Minibinder design against an Acidobacteriota STAS domain protein

The starting design is a helical minibinder of 84 residues, modelled with its first three helices against a STAS domain-containing protein from Acidobacteriota. Nothing here was measured in a lab: the structures and the effect of every change are computed.

Target sequence: MPTQITQIDDASGAHTILRIAGSLTLADAELLACICTELQAQRDVHITLDLSDLNFLDSDSAAVLARLKQQHGIALEGVHLLVQQVIDQAEQGQD

Starting design: SDEEGRYLLAQAWLVLFGLKLDPDIIEKFIEEYGGDIDEFERRVRRMFDRFINWARENGDEELAAELERLKAEALAAIEERRRQ

Computed backbone of the complex, before any changes:
């Protein structure tokens, strides 16, 4: 399933939520990082990445997201929900 | 299959990254789903053990070894939070 990125700004324009759905691979994560840094360069904005609808995240993409959080002050939300979904699937859906 | 093995490895990485990226992940788990840190650890162990068993049953010892390494990192991360 391809990556879908939906941008949601608050009314003030000071806070932007990027909702990420589908599968996030390295190429898409790098594009997302470019989007985030460009938004920050153009505006004094706080960015939140909502990851609650992701189906897949590989290790390279996760490293990009970690760098965004650690070095660019970008908030990540919904990570605990992804982890819970993985744990639940392992309990329910093994062969 | 190779596709199933790649999927399991990606799932294992997601759990490990969640433990490293979200400082409140265990607290959020407990708040949402009940239990305690010991129950969270048991569920993580069970998940990893099921992935490792699948890899060994399919003869993929390289995948099994990688999953063992990720399991150890995940459990170490949980133990570190237990000490805080």

Binder helix 1 lies across a largely nonpolar patch of the target that includes Phe56, Leu57, Leu82, Val83 and Val86. Helix 2 meets target His80 and Gln84, and helix 3 reaches target Ile87, Ala90 and Glu91. All mutations are in the binder, and each variant is made from the running best, initially the starting design.

The first variant combines W13H, L21V and F29Y. Binder Trp13 rests on target Ser59, Leu21 on Ala66 and Phe29 on Gln84. One would expect this variant to bind more tightly than the starting design, and it becomes the running best. His13 and Tyr29 keep the same partners, while Val21 touches target Leu76 and Val79 as well as Ala66. The shorter, branched side chain may fit this nonpolar spot better, though any of the three mutations could contribute.

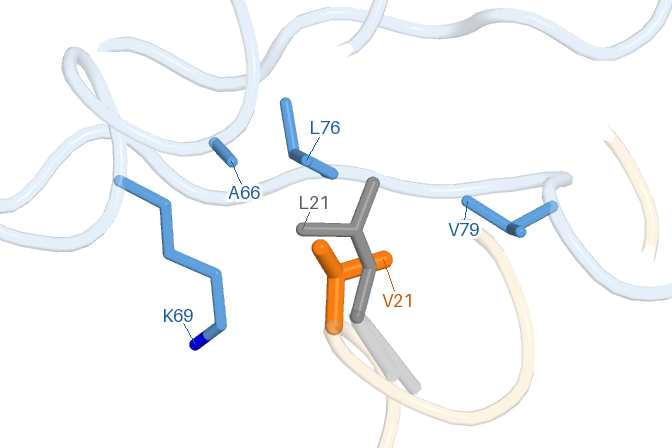
L21V beside target Ala66, Lys69, Leu76 and Val79, with the old side chain gray, the new one orange and target residues blue. Throughout, dashed lines are the polar contacts of just the one model drawn; a bond that most other predictions lack is treated as absent in the text.

Next come G18I, K28N and Y33E. Binder Gly18 grazes target Val79 and Val83, Lys28 lies against His80, and Tyr33 against Gln84. When these mutations enter the running best, predicted binding is greatly weakened. Ile18 presses on both valines and Asn28 stays on His80. Glu33 hydrogen bonds to Gln84 but sits near the like-charged target Asp88. Binder Leu14, Phe17 and Val21 each lose a nonpolar contact, so Ile18 may be wedging helix 1 away, with charge repulsion adding to the cost.

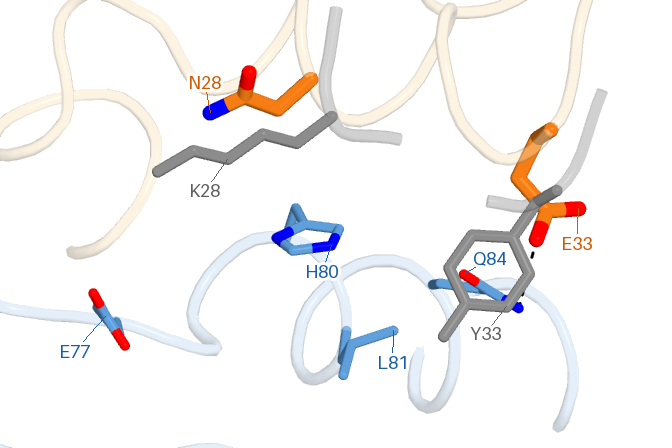
Y33E and K28N with target Glu77, His80, Leu81 and Gln84.

Q11L and F51V change binder Gln11, which touches target Val86 and hydrogen bonds to Gln89, and Phe51, which touches Ala90. Taken as a pair, they may well give much weaker predicted binding than the running best. Leu11 keeps Val86 but cannot make the hydrogen bond, and Val51 has no lasting target contact. Losing the ring could leave a gap by Ala90, but the two effects are not separated.

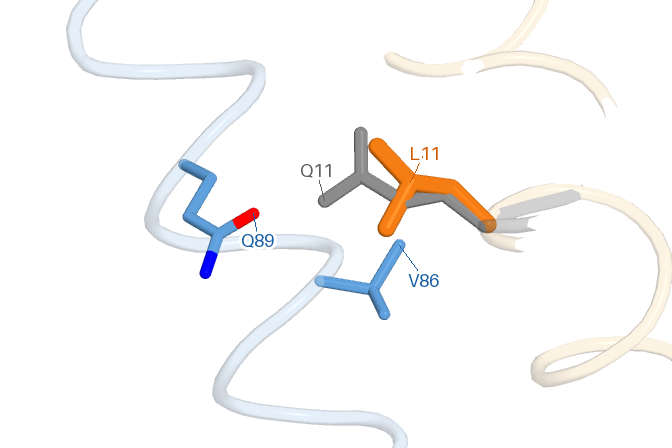
Q11L with target Val86 and Gln89.

V21L, K28H and R46K alter binder Val21 on target Ala66, Leu76 and Val79, Lys28 on His80, and Arg46, which forms a salt bridge with Glu91. Probably, they leave the binder holding the target far less tightly in the model. Leu21 again touches only Ala66, His28 stays on His80, and Lys46 loses the bridge despite its positive charge. The result fits a preference for valine at position 21 without isolating it.

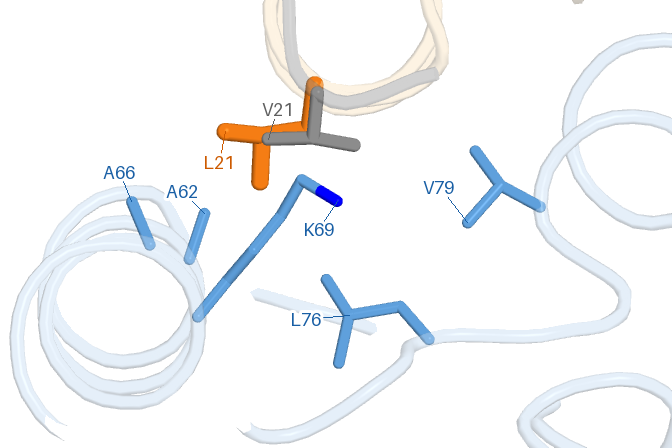
V21L with target Ala62, Ala66, Lys69, Leu76 and Val79.

R43N and F51Y replace binder Arg43, which lies on target Ile87 and pairs with Glu91, and Phe51, next to Ala90. This variant is predicted to be about as able to bind as the running best, and is not kept. Asn43 retains Ile87 without the salt bridge, and Tyr51 only brushes Val86 and Ala90. That bridge seems dispensable, perhaps because binder Arg46 can also pair with Glu91.

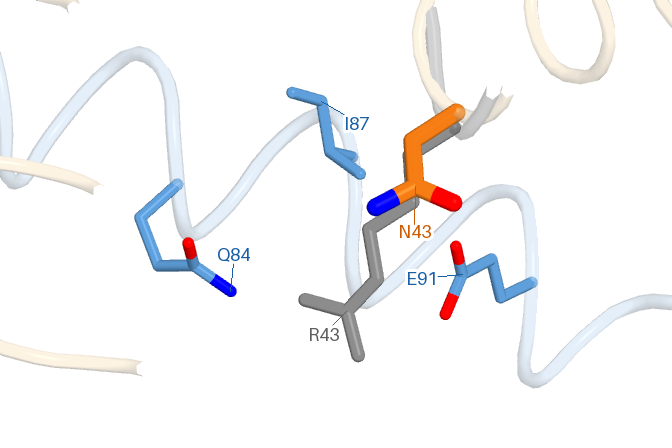
R43N with target Gln84, Ile87 and Glu91.

Q11K and Y33K act on binder Gln11, which contacts target Val86 and Gln89, and Tyr33, which contacts Gln84. One would expect tighter binding than the running best, and both mutations are carried forward. Lys33 keeps Gln84 and adds a salt bridge to target Asp88, a plausible source of the gain, since glutamate here faced repulsion. Lys11 stays on Val86. Binder Leu14 and Val15 lose that valine, and the hydrogen bonds from positions 7 and 11 to Gln89 disappear, so those bonds appear unnecessary.

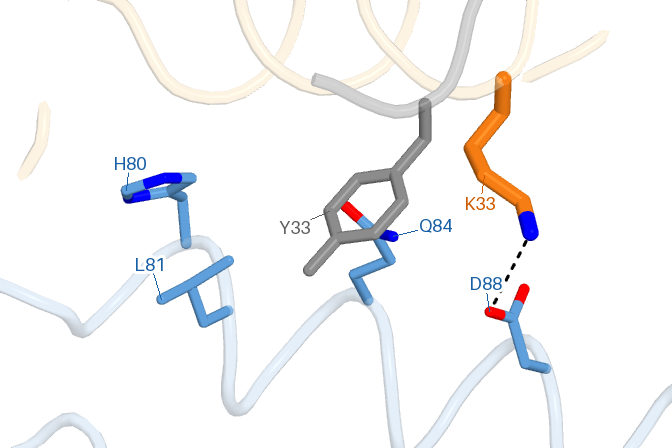
Y33K with target His80, Leu81, Gln84 and Asp88.

The next variant carries K28S, R43Y and R50Y. Binder Lys28 touches target His80 and Arg43 touches Ile87, while Arg50 hydrogen bonds to the Ala90 backbone and pairs with Asp95. With these introduced, computed binding is much weaker. The binder shifts, none of the new side chains holds a target contact, and binder Lys33 leaves Gln84. Changing several long, charged residues at once may remove too much support from helices 2 and 3.

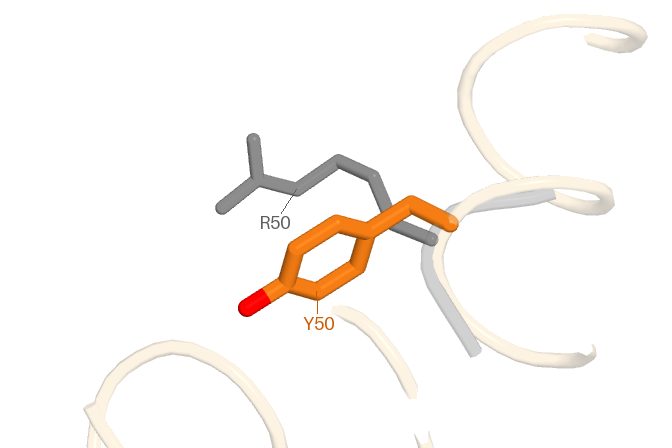
R50Y with the old binder laid onto the new pose and no target residue close enough to draw.

A10S and L14I both lie in helix 1, where binder Ala10 touches target Phe56 and Leu14 touches Leu82. Together they may well tighten predicted binding, and this variant becomes the running best. Ser10 keeps Phe56 and adds a hydrogen bond to the target Leu57 backbone. Ile14 reaches Leu57, Leu82, Val83 and Val86. A small hydroxyl suits an available backbone group, and isoleucine's branching seems to fill the nonpolar patch better, so either could be helping.

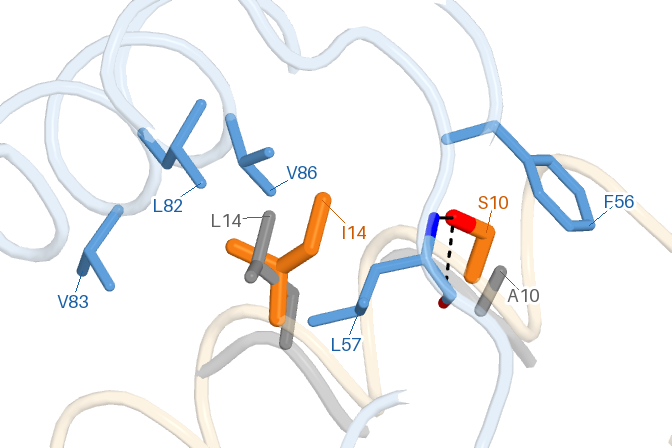
L14I and A10S with target Phe56, Leu57, Leu82, Val83 and Val86.

K28Y, F40R and R50E replace binder Lys28 on target His80, Phe40 on Ile87, and Arg50 at the Ala90 backbone. The variant probably binds far less tightly, as modelled. The binder moves, all three positions lose their hold, and binder Phe17, Val21 and Lys33 give up contacts too. Arginine is a poor substitute for a ring against isoleucine, and glutamate brings negative charge toward the target's acidic tail. Either might displace the binder.

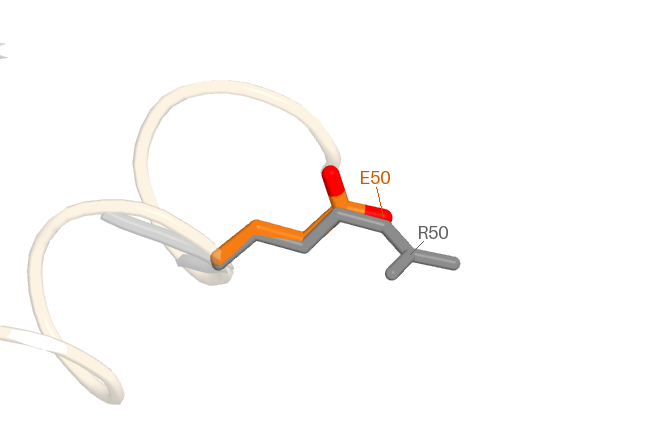
R50E with the old binder laid onto the new pose and no target residue near enough to show.

I14Y, V21Y and K33Y change binder Ile14 on the nonpolar patch, Val21 on target Ala66, Leu76 and Val79, and Lys33 on Gln84 and Asp88. The variant is predicted to be much less able to bind. Tyr14 makes new hydrogen bonds to the target backbone at Leu54, Asn55 and Phe56, but loses Val83. Tyr21 keeps only Ala66, and Tyr33 trades the salt bridge for a hydrogen bond. Binder Phe17 also loses target Leu51. The added rings may be too bulky for helix 1 to settle closely.

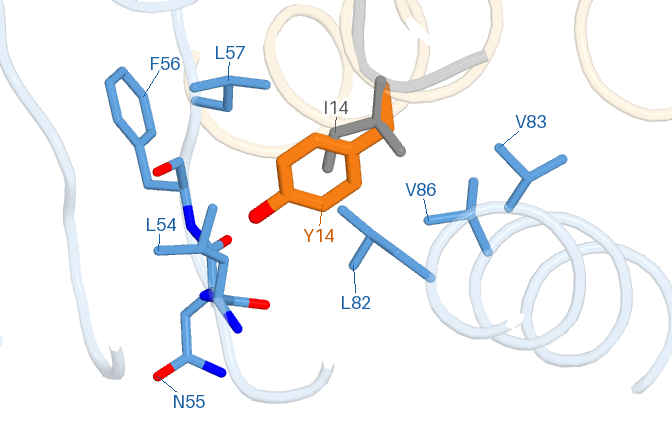
I14Y with target Leu54, Asn55, Phe56, Leu57, Leu82, Val83 and Val86.

S10A and K28N alter binder Ser10, which touches target Phe56 and bonds to the Leu57 backbone, and Lys28, beside His80. One would expect weaker binding than the running best. Ala10 and Asn28 keep their packing partners, but the backbone hydrogen bond is gone. New contacts elsewhere, including binder Lys11 to target Gln89 and Arg43 to Glu91, do not compensate. The missing hydroxyl is a likely cause, although Asn28 may share responsibility.

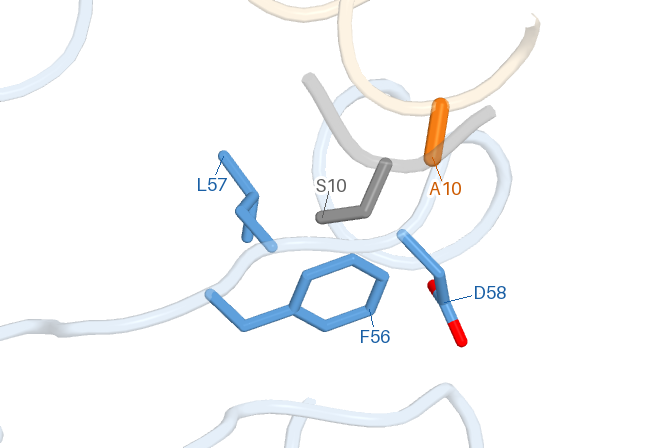
S10A with target Phe56, Leu57 and Asp58.

E4P, F40H and R43F involve binder Glu4, which only skims target Asp95, and Phe40 and Arg43, both on Ile87. When they are introduced, predicted binding falls steeply. The model finds no reliable placement for the binder, so contacts cannot explain the result. Proline could disturb the start of helix 1, and the other mutations could spoil the fit around Ile87.

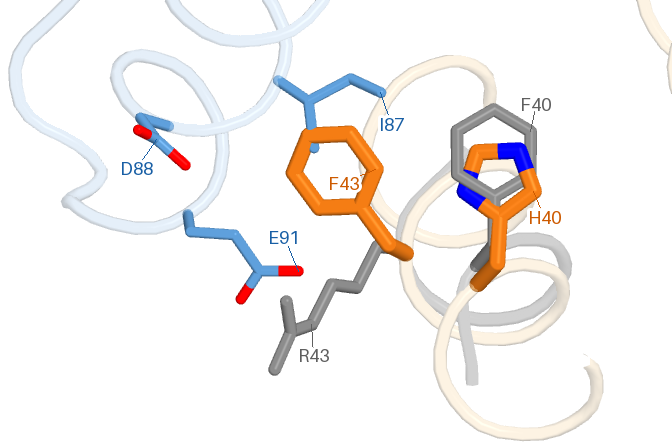
R43F and F40H with target Ile87, Asp88 and Glu91, the variant laid onto the earlier design's pose.

K33Q, R46H and R50L replace binder Lys33 and Arg46, which pair with target Asp88 and Glu91 respectively, and Arg50, which bonds to the Ala90 backbone. This variant may well bind far less tightly than the running best, by prediction. Its position on the target is too uncertain to read contacts from. Stripping so much positive charge from opposite an acidic stretch is a reasonable explanation.

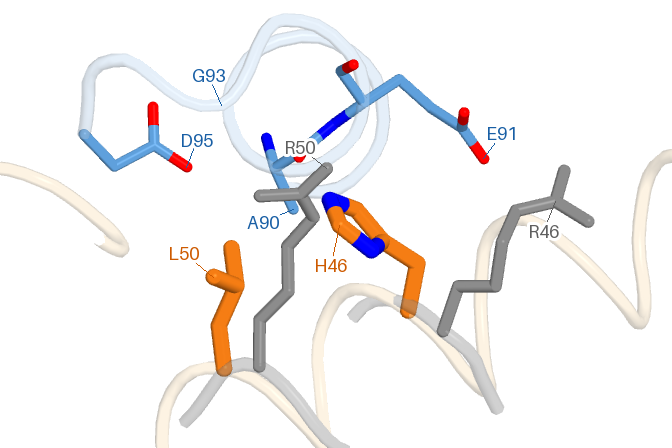
R50L and R46H with target Ala90, Glu91, Gly93 and Asp95, the variant laid onto the earlier design's pose.

With G18D, I25Y and R50S, the residues replaced are binder Gly18, just within reach of target Val79 and Val83, Ile25 on His80 and Val83, and Arg50 at Ala90. Probably, modelled binding is much weaker. Asp18 puts a charge against the two valines, while Tyr25 and Ser50 make no lasting contact. Binder Val21 loses Val79, and Phe40 loses Ile87. As with isoleucine, a side chain at position 18 may crowd the interface, though the loss of Ile25 could matter as much.

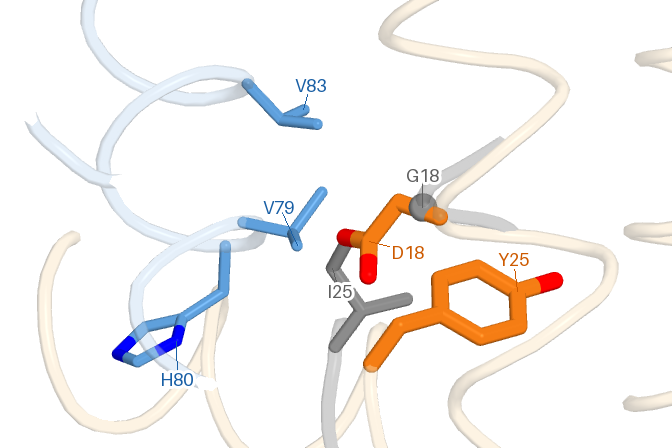
G18D and I25Y with target Val79, His80 and Val83.

S10I and R43E change binder Ser10, at target Phe56 and the Leu57 backbone, and Arg43, on Ile87. The variant is expected to be less able to bind than the running best. Ile10 touches Phe56 and Asp58 but, like alanine, offers no side-chain hydrogen bond. Glu43 hardly reaches Ile87, where binder Met47 now packs and Phe40 no longer does. The result again suggests that the hydroxyl matters, but added negative charge in the region of target Glu91 may also hurt.

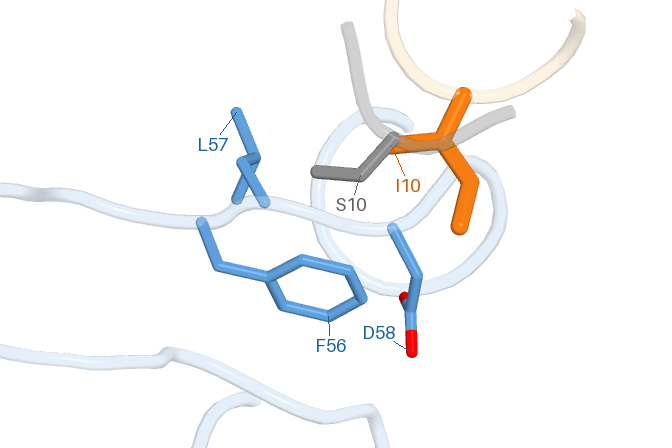
S10I with target Phe56, Leu57 and Asp58.

K11R, R50L and A77V alter binder Lys11 on target Val86, Arg50 at the Ala90 backbone, and Ala77, which lies in helix 4 without a steady target contact. One would expect about the same binding as the running best, which stays in place. Arg11 keeps Val86, Leu50 packs against Ala90, and Val77 remains out of contact. Binder Arg43 takes over the Glu91 salt bridge from Arg46. Arg50 thus seems replaceable, and R50L alone is unlikely to explain the large drop seen alongside K33Q and R46H.

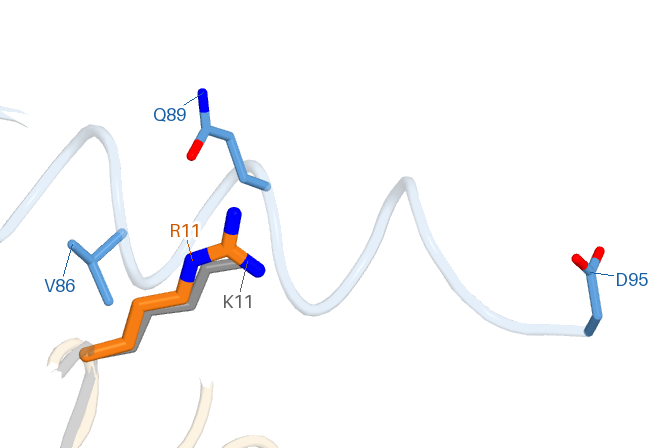
K11R with target Val86, Gln89 and Asp95.

The best design overall carries A10S, Q11K, W13H, L14I, L21V, F29Y and Y33K. It is predicted to bind far better than the starting design, and its interface is modelled with confidence.

Final design: SDEEGRYLLSKAHIVLFGLKVDPDIIEKYIEEKGGDIDEFERRVRRMFDRFINWARENGDEELAAELERLKAEALAAIEERRRQ

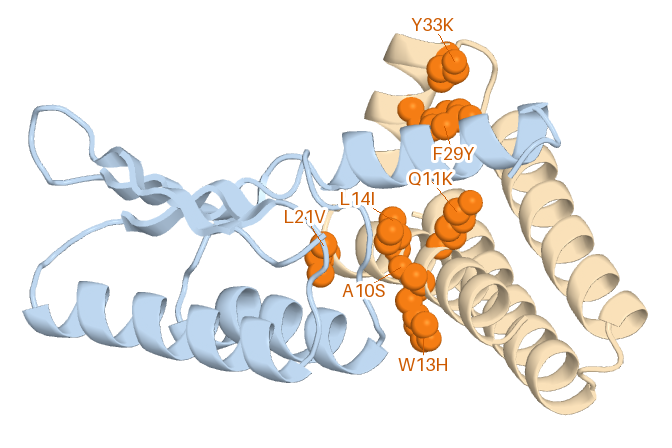
The final complex, with the target pale blue, the binder pale orange and side chains that differ from the start as orange spheres.

Against this target, the predictions favor a closely seated helix 1, though the preferences are inferred from mutations made in groups. Compact, branched residues at binder positions 14 and 21 cover the nonpolar surface together with Phe17, which spans target Leu51, Leu57, Ala62, Leu65, Leu76 and Val79. Serine at position 10 supplies a hydrogen bond to the target Leu57 backbone, and position 11 accepts lysine or arginine over Val86. Further along, the predictions favor keeping binder Ile25 and Lys28 at target His80 and Phe40 at Ile87, with lysine at position 33 facing Asp88 and an arginine at 43 or 46 available to Glu91. They argue against replacing Gly18, putting tyrosine at 14 and 21, placing acidic residues opposite the target's acidic end, or removing several of the positive charges there at once.